Student: A leucine on one of the target's helices meets both a tyrosine and a valine of the starting nanobody. The target is a bacterial PemK/MazF family toxin from a type II toxin-antitoxin system.

Its sequence is: MTATKPTQYRKGDVVLVSFPYTTDEGQTQTKRRPAVIISNDYNNARLDDVLLVPLTSNITRARREQTQVEVAMNSPEGQLGGLRLDSVIDCTVIATIPKTLLVNKIGEFPQEVMERIDQCLMIAMSIGRPVRAATDPDPEAGPAEEEDEPLEKRGGLKRSGTA

The nanobody starts as: QVQLQESGGGLVQPGGSLRLSCAASGFTVSKNNMYWVRQAPEKGLEWVSTINGKDGKTYYKDSVKGRFTVSRDNAKNTLYLQMNSLKPEDAAQYYCAANVDEDGLPHLYRGQGTQVTVSS

Here is the predicted structure of the unmutated complex.
Amino acid sequence: MTATKPTQYRKGDVVLVSFPYTTDEGQTQTKRRPAVIISNDYNNARLDDVLLVPLTSNITRARREQTQVEVAMNSPEGQLGGLRLDSVIDCTVIATIPKTLLVNKIGEFPQEVMERIDQCLMIAMSIGRPVRAATDPDPEAGPAEEEDEPLEKRGGLKRSGTA
Amino acid sequence: QVQLQESGGGLVQPGGSLRLSCAASGFTVSKNNMYWVRQAPEKGLEWVSTINGKDGKTYYKDSVKGRFTVSRDNAKNTLYLQMNSLKPEDAAQYYCAANVDEDGLPHLYRGQGTQVTVSS
């Protein structure tokens, strides 16, 4: 018996997705990319589509954005997530994808990563007002943001290269 | 077909020990990354430990370092988690998981789990 797709996809699953695109010659091709499922499990069990965020290895553009989560391939969460490259979850890139385009489950992100993703999704969509969101450390970034001294003690929301 | 079957869970007092087993079939344990993860009620999935398939190196969540040991028995195709000095916060459903390449595609498999309960 060959491996089959899981019968139920869950929030936090890292899946390989067949994304269609049109070549310069006008042909439809597919490109497989990893993505993390962000839709809730009630809808994941009953709908034909999931919401997900694709992963990218283009870390040059991603650095220092409050709407992005970096996951190192060599970190424990990157390994459990099935990553083959240092990756960024850009929470401004949200897609509705039919389950038929999901190829397989390659990993799953633990709670610590999913909490960061949830915060980034809320920021990307202007949902809620995070109290002291600027206090999260980023090894490459400056201090967290504050009301009285925006530069000295903090910047915006920080990202970690590890969880 | 890939199968993972956990066993060895149970009730233990704080400070006690348990050894979890994960019998694997359909792939070779020593050639694939293997993981222990756990989930307590109303909490998210928590990574506990990794053994790397390529070099056999082991990795642990900070809260379990020095108390838990992941190992494998290649002849039995079985993954183990030795848990010592158990604490109430270690109580959870424990799962083993494996990254397995199927026809050049990576795939994560996870078993049904075994329950660990820590209470006096």

What surrounds that leucine?

Tutor: That is L80, numbering each chain sequentially, without an antibody scheme. Beside it lie the target's Q79 and a strand running through N104 to E108. The binder's CDR1 and framework cover the helix, while CDR3 follows the strand. All the structures and binding effects we discuss are predictions, not measurements. Each mutant is compared with the baseline, the best design so far.

Student: The binder's N52, in CDR2, has no steady target contact. After N52->K, does it bind more or less avidly?

Tutor: More avidly, the prediction suggests, so K52 enters the baseline. The lysine rests against the target's Q79, probably because its longer chain reaches where asparagine cannot.

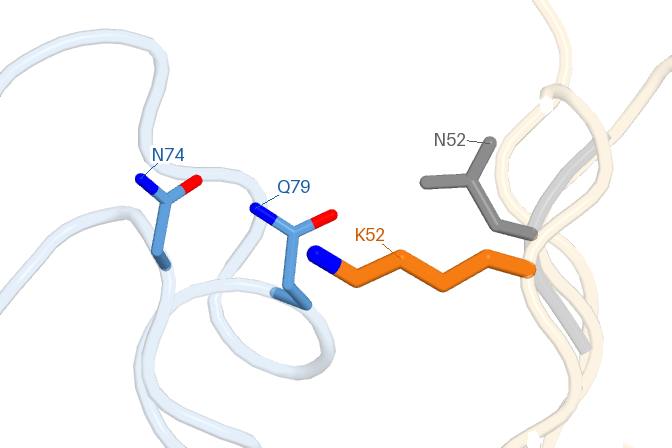
N52->K near target N74 and Q79, with the old side chain gray, the new one orange and target residues blue. Throughout, dashed lines are the polar contacts of just the one model drawn; the discussion ignores those that don't recur across predictions.

Student: Binder Y35 lies against target Q79 and L80, hydrogen bonding to the Q79 backbone. In CDR3, N99 grazes the target, while L108 covers L80 and the strand. With Y35->D + N99->Q + L108->S, do we lose affinity?

Tutor: Yes, predicted affinity falls sharply, and no reliable binding arrangement emerges. Removing two hydrophobic partners of L80 is a plausible cause, though the three replacements cannot be separated.

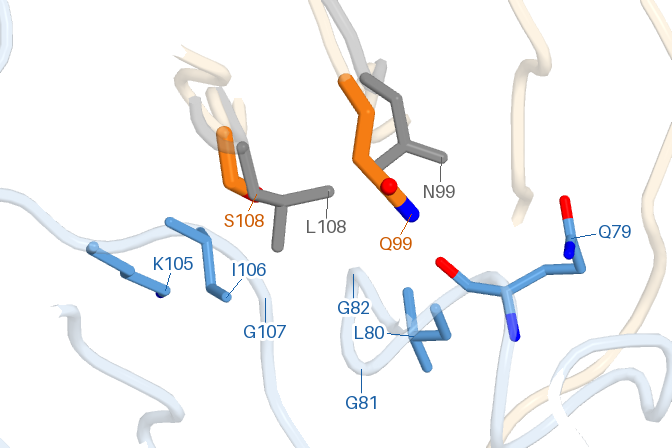
L108->S and N99->Q on the baseline pose, near target Q79, L80 and K105 to G107.

Student: D103 in CDR3 makes no lasting contact. Is D103->E a stronger or weaker binder than the baseline?

Tutor: Weaker, as modelled. The glutamate finds no partner either, and binder P106 loses touch with target L16. The contacts at 103 itself don't explain the decline.

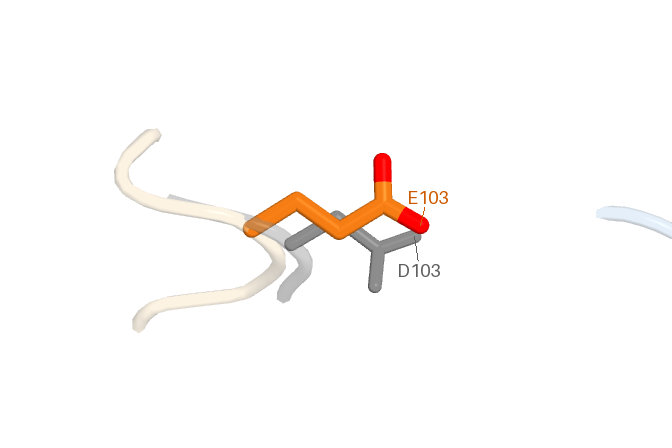
D103->E, with no target residue close enough to draw.

Student: Y109, also in CDR3, has no steady partner on the target. Would Y109->I be worth keeping?

Tutor: No, predicted binding declines greatly. Isoleucine makes no steady contact, while binder K52 leaves target Q79 and binder L108 leaves target L80. Perhaps the tyrosine supports the binder's own shape.

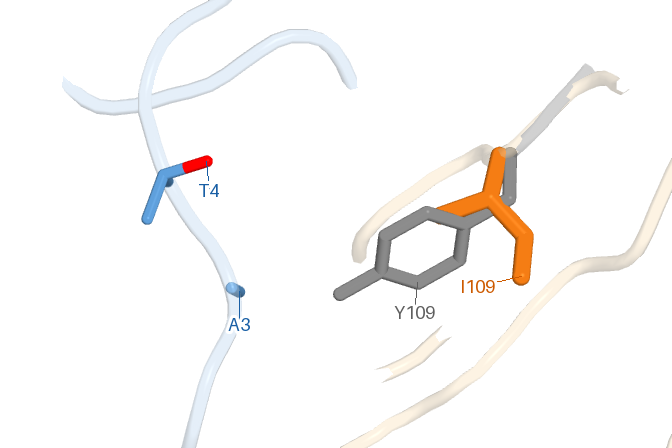
Y109->I near target A3 and T4.

Student: Binder Y35 touches target Q79 and L80, N99 brushes the site, and E102 has no regular contact. How does Y35->A + N99->P + E102->Q affect the bound state?

Tutor: It is predicted to be strongly destabilised, with no dependable placement of the binder. Alanine removes the ring covering the helix and proline may distort CDR3, but neither is tested alone.

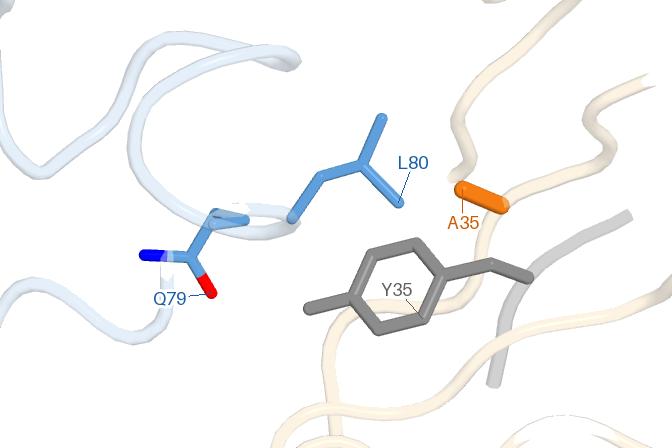
Y35->A beside target Q79 and L80.

Student: Binder N99 only skims target Q79, G82 and I106. In which direction does N99->F alone push binding?

Tutor: Steeply downward in the prediction. There is no trustworthy pose to inspect, but a large ring with no hydrogen bonding groups may fit poorly so near the target's backbone.

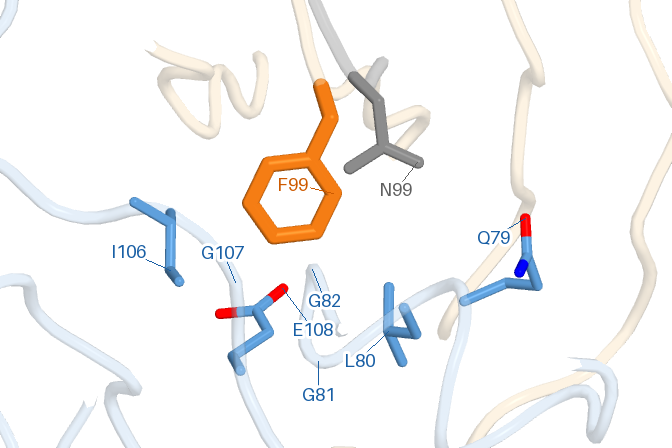
N99->F on the baseline pose, near target Q79 to G82 and I106 to E108.

Student: Binder K52 touches target Q79, D101 forms a salt bridge with target R84, and P106 sits against target L16 and I106. After K52->N + D101->Y + P106->S, is binding more or less avid?

Tutor: Much less avid, by prediction. Y101 lies against R84 and hydrogen bonds to it, but N52 loses Q79, and S106 keeps only a backbone bond to target N104. Undoing the helpful lysine probably contributes; the others' shares are unclear.

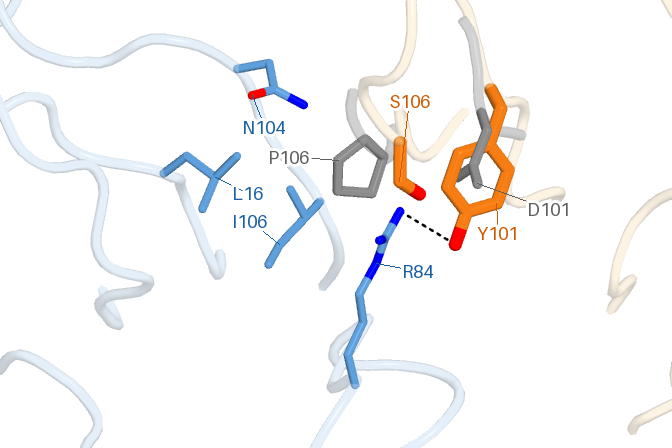
P106->S and D101->Y with target L16, R84, N104 and I106.

Student: If we change only that partner of target R84, making D101->L, do we lose affinity?

Tutor: Yes, computed affinity drops a long way, and the binder has no convincing pose. Leucine can offer arginine neither a charge nor a side-chain hydrogen bond, which may matter, though this doesn't show that a salt bridge is required.

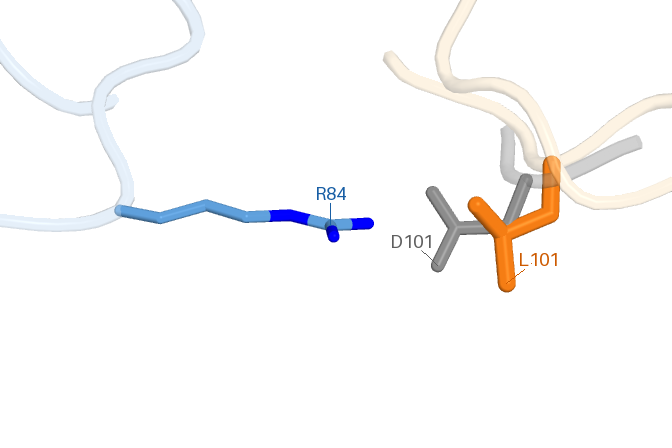
D101->L on the baseline pose, beside target R84.

Student: N32 in CDR1 has no steady contact, D101 pairs with target R84, and L108 spans the target's L80 and strand. Is N32->S + D101->Y + L108->F stronger or weaker?

Tutor: Stronger, as predicted, and all three join the baseline. F108 covers target L80 and K105 through E108, keeping the backbone bond to K105, and binder K52 gains a hydrogen bond to Q79. S32 has no partner, and Y101 only grazes R84. The broader ring is a tempting explanation, but its effect isn't isolated.

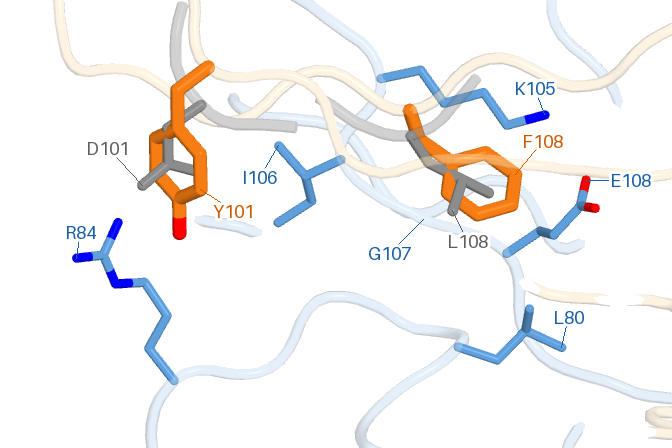
L108->F and D101->Y with target L80, R84 and K105 to E108.

Student: Binder N99 brushes target Q79 and I106, P106 touches target I106 and bonds to N104, and H107 leans on target T4 and N104. Would N99->H + P106->S + H107->N be worth adopting?

Tutor: Yes, predicted binding improves, making this the baseline. H99 meets target L80 and hydrogen bonds to the I106 backbone. N107 hydrogen bonds to target N104, while S106 retains its backbone bond there. The added polar bonds plausibly help, since they suit the strand's backbone and asparagine.

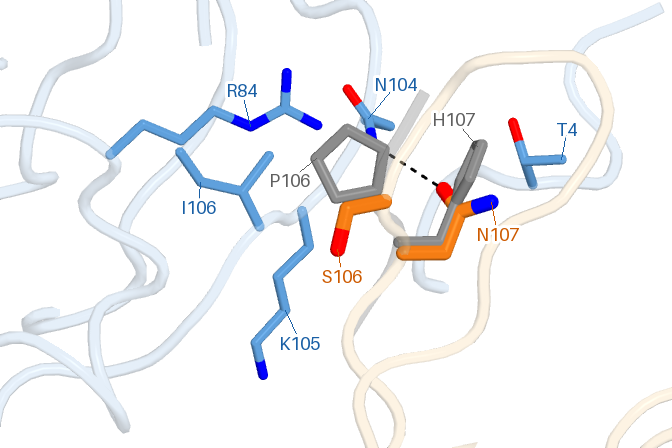
H107->N and P106->S with target T4, R84 and N104 to I106.

Student: Binder Y35, H99 and F108 now all touch target L80, and the latter two bond to the strand. What does Y35->H + H99->L + F108->V do to the bound state?

Tutor: It is greatly destabilised in the model. The binder shifts: H35 still meets the helix, L99 lies on target Q79 and G82, and V108 pairs with the backbone of target I106 instead of K105. Both bonds to target N104 vanish, suggesting that CDR3 has slipped out of register.

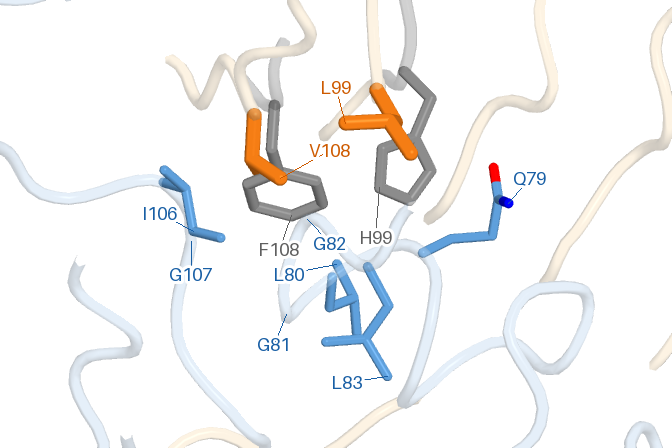
F108->V and H99->L, with the old binder laid onto the new pose, near target Q79 to L83, I106 and G107.

Student: Binder K52 bonds to target Q79, K54 has no steady contact, and F108 covers L80 and the strand. Which way does K52->N + K54->D + F108->L push binding?

Tutor: Nowhere much; predicted binding stays put, as does the baseline. N52 and D54 have no partners, and L108 loses target L80 and I106 but keeps the K105 backbone bond. Preserving that pairing may be enough here.

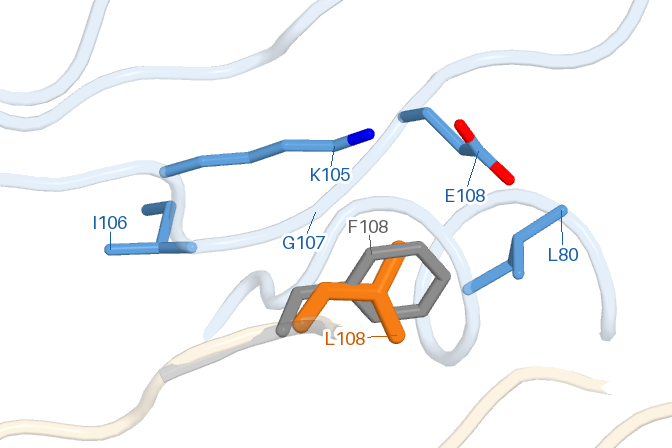
F108->L with target L80 and K105 to E108.

Student: Binder N107 hydrogen bonds to target N104. After N107->R, does the nanobody bind more or less avidly?

Tutor: Less avidly, we would expect. Arginine merely brushes target A3, T4, N104 and K105. The short amide probably places its hydrogen bond better than a long, flexible side chain can.

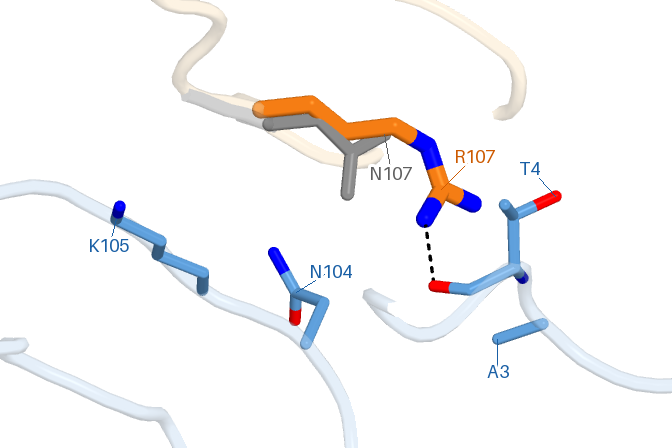
N107->R near target A3, T4, N104 and K105.

Student: Binder Y101 now has no steady contact, while K52 holds target Q79 and F108 the strand. Does K52->N + Y101->D + F108->L cost affinity?

Tutor: No, computed affinity is roughly kept, and the baseline stands. N52 and D101 lack steady partners, and L108 retains its backbone bond. Elsewhere, binder N33 bonds to target Q79 and binder W47 reaches target L80 and P110, which may compensate. Replacements adopted earlier can evidently become dispensable as their surroundings change.

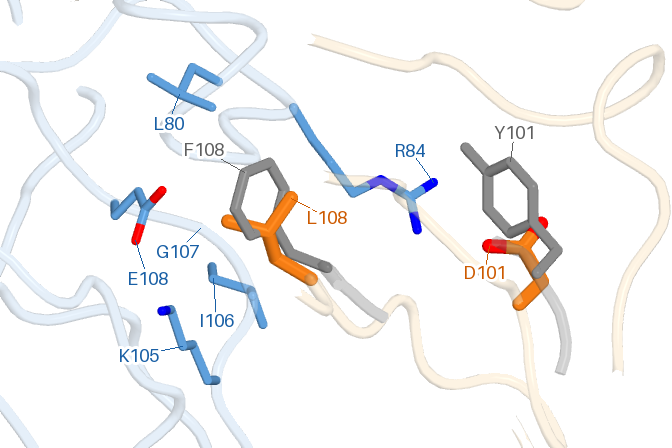
F108->L and Y101->D with target L80, R84 and K105 to E108.

Student: Binder L105 lightly touches target L16, R32, V103 and N104, Y101 is unpartnered, and F108 pairs with the strand. Is Y101->L + L105->I + F108->P stronger or weaker?

Tutor: Far weaker, by prediction. The pose moves, leaving L101 unpartnered and I105 grazing target M1. P108 still touches the strand, but the bonds to target K105, N104 and Q79 go. Proline has no backbone NH to donate, a likely contributor, although the other replacements may share the blame.

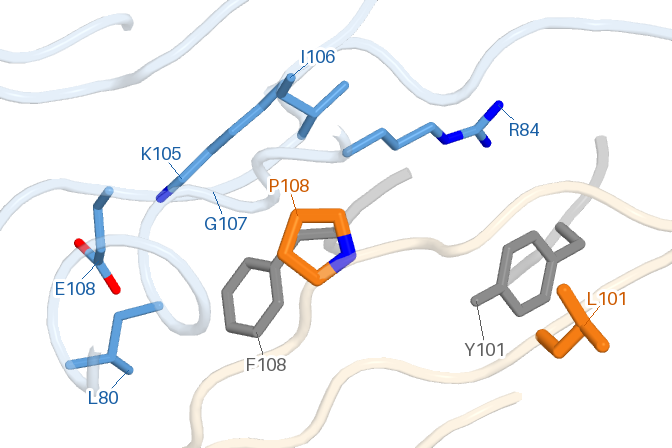
F108->P and Y101->L with target L80, R84 and K105 to E108.

Student: Binder S106 holds target N104 through a backbone hydrogen bond. Would S106->W be worth keeping?

Tutor: Not especially; modelled binding barely changes, so serine stays. Tryptophan keeps the bond and adds contact with target R84. The backbone seems to matter more here than the side chain.

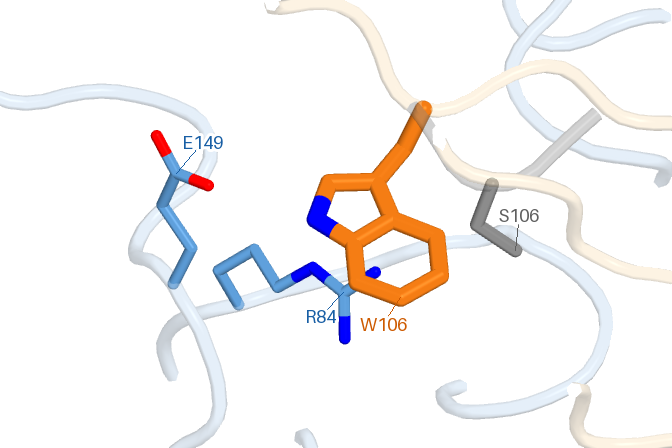
S106->W near target R84 and E149.

Student: Binder H99 touches target L80 and bonds to the I106 backbone. How would you characterise the impact of H99->I?

Tutor: The predicted bound state is destabilised. Isoleucine loses both interactions and only skims target Q79, G82 and I106. This single replacement supports a real role for histidine, probably because its compact ring can both pack and hydrogen bond.

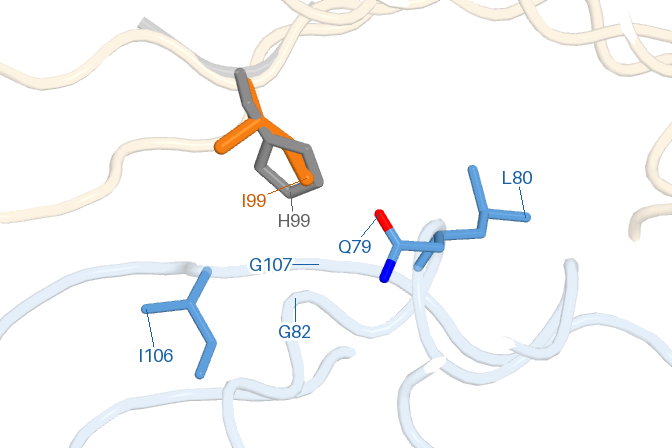
H99->I with target Q79, L80, G82, I106 and G107.

Student: Binder K31 and D103 have no lasting contacts, while F108 lies across the target's L80 and strand. Where does K31->E + D103->E + F108->L push binding?

Tutor: Nowhere appreciable in the prediction, so the baseline remains. E31 has no partner, E103 grazes target M1, and L108 again keeps the K105 backbone bond. D103->E is unfavourable alone in an earlier baseline, so its cost may be masked or depend on context.

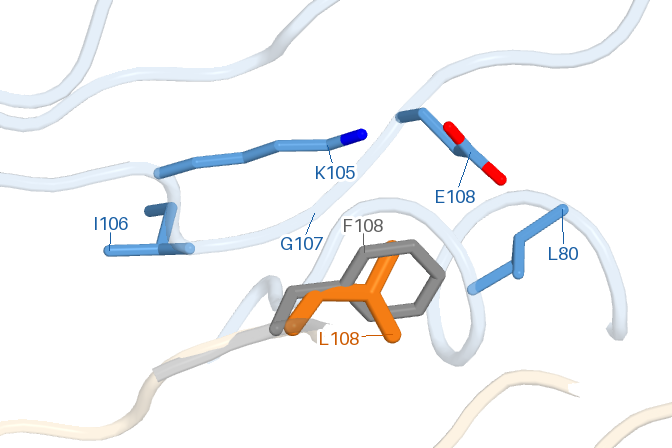
F108->L beside target L80 and K105 to E108.

Student: Which design comes out best overall?

Tutor: The one carrying N32->S + N52->K + N99->H + D101->Y + P106->S + H107->N + L108->F. It is predicted to bind far better than the start, with a confidently modelled interface.

Its sequence is: QVQLQESGGGLVQPGGSLRLSCAASGFTVSKSNMYWVRQAPEKGLEWVSTIKGKDGKTYYKDSVKGRFTVSRDNAKNTLYLQMNSLKPEDAAQYYCAAHVYEDGLSNFYRGQGTQVTVSS

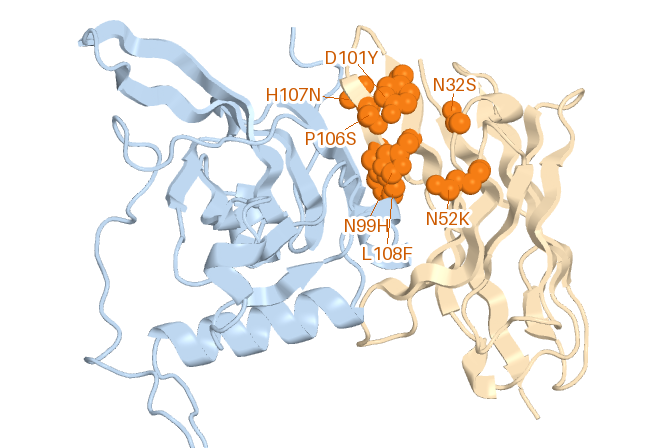
The whole complex, with the target pale blue, the binder pale orange and side chains that differ from the start as orange spheres.

Student: So what does this target want from a binder?

Tutor: The predictions favor enclosing target L80 with binder Y35, V37, H99 and F108, while CDR3 hydrogen bonds along the strand. In the binder, that means histidine at 99, a short amide at 107, and phenylalanine or leucine at 108 with its backbone paired to target K105. Position 106 accepts serine or tryptophan, and lysine at 52 helps early but appears dispensable later. The framework adds contacts that no mutant tests: binder G44 and L45 bond to target Q111, W47 rests on target P76, and R110 forms a salt bridge with target E108.

The predictions disfavor purely hydrophobic residues at binder position 99, leucine at 101, arginine at 107 and isoleucine at 109, even though Y109 has no steady target contact. Replacing Y35, or putting serine, valine or proline at 108, also looks risky, though that evidence comes only from combined replacements.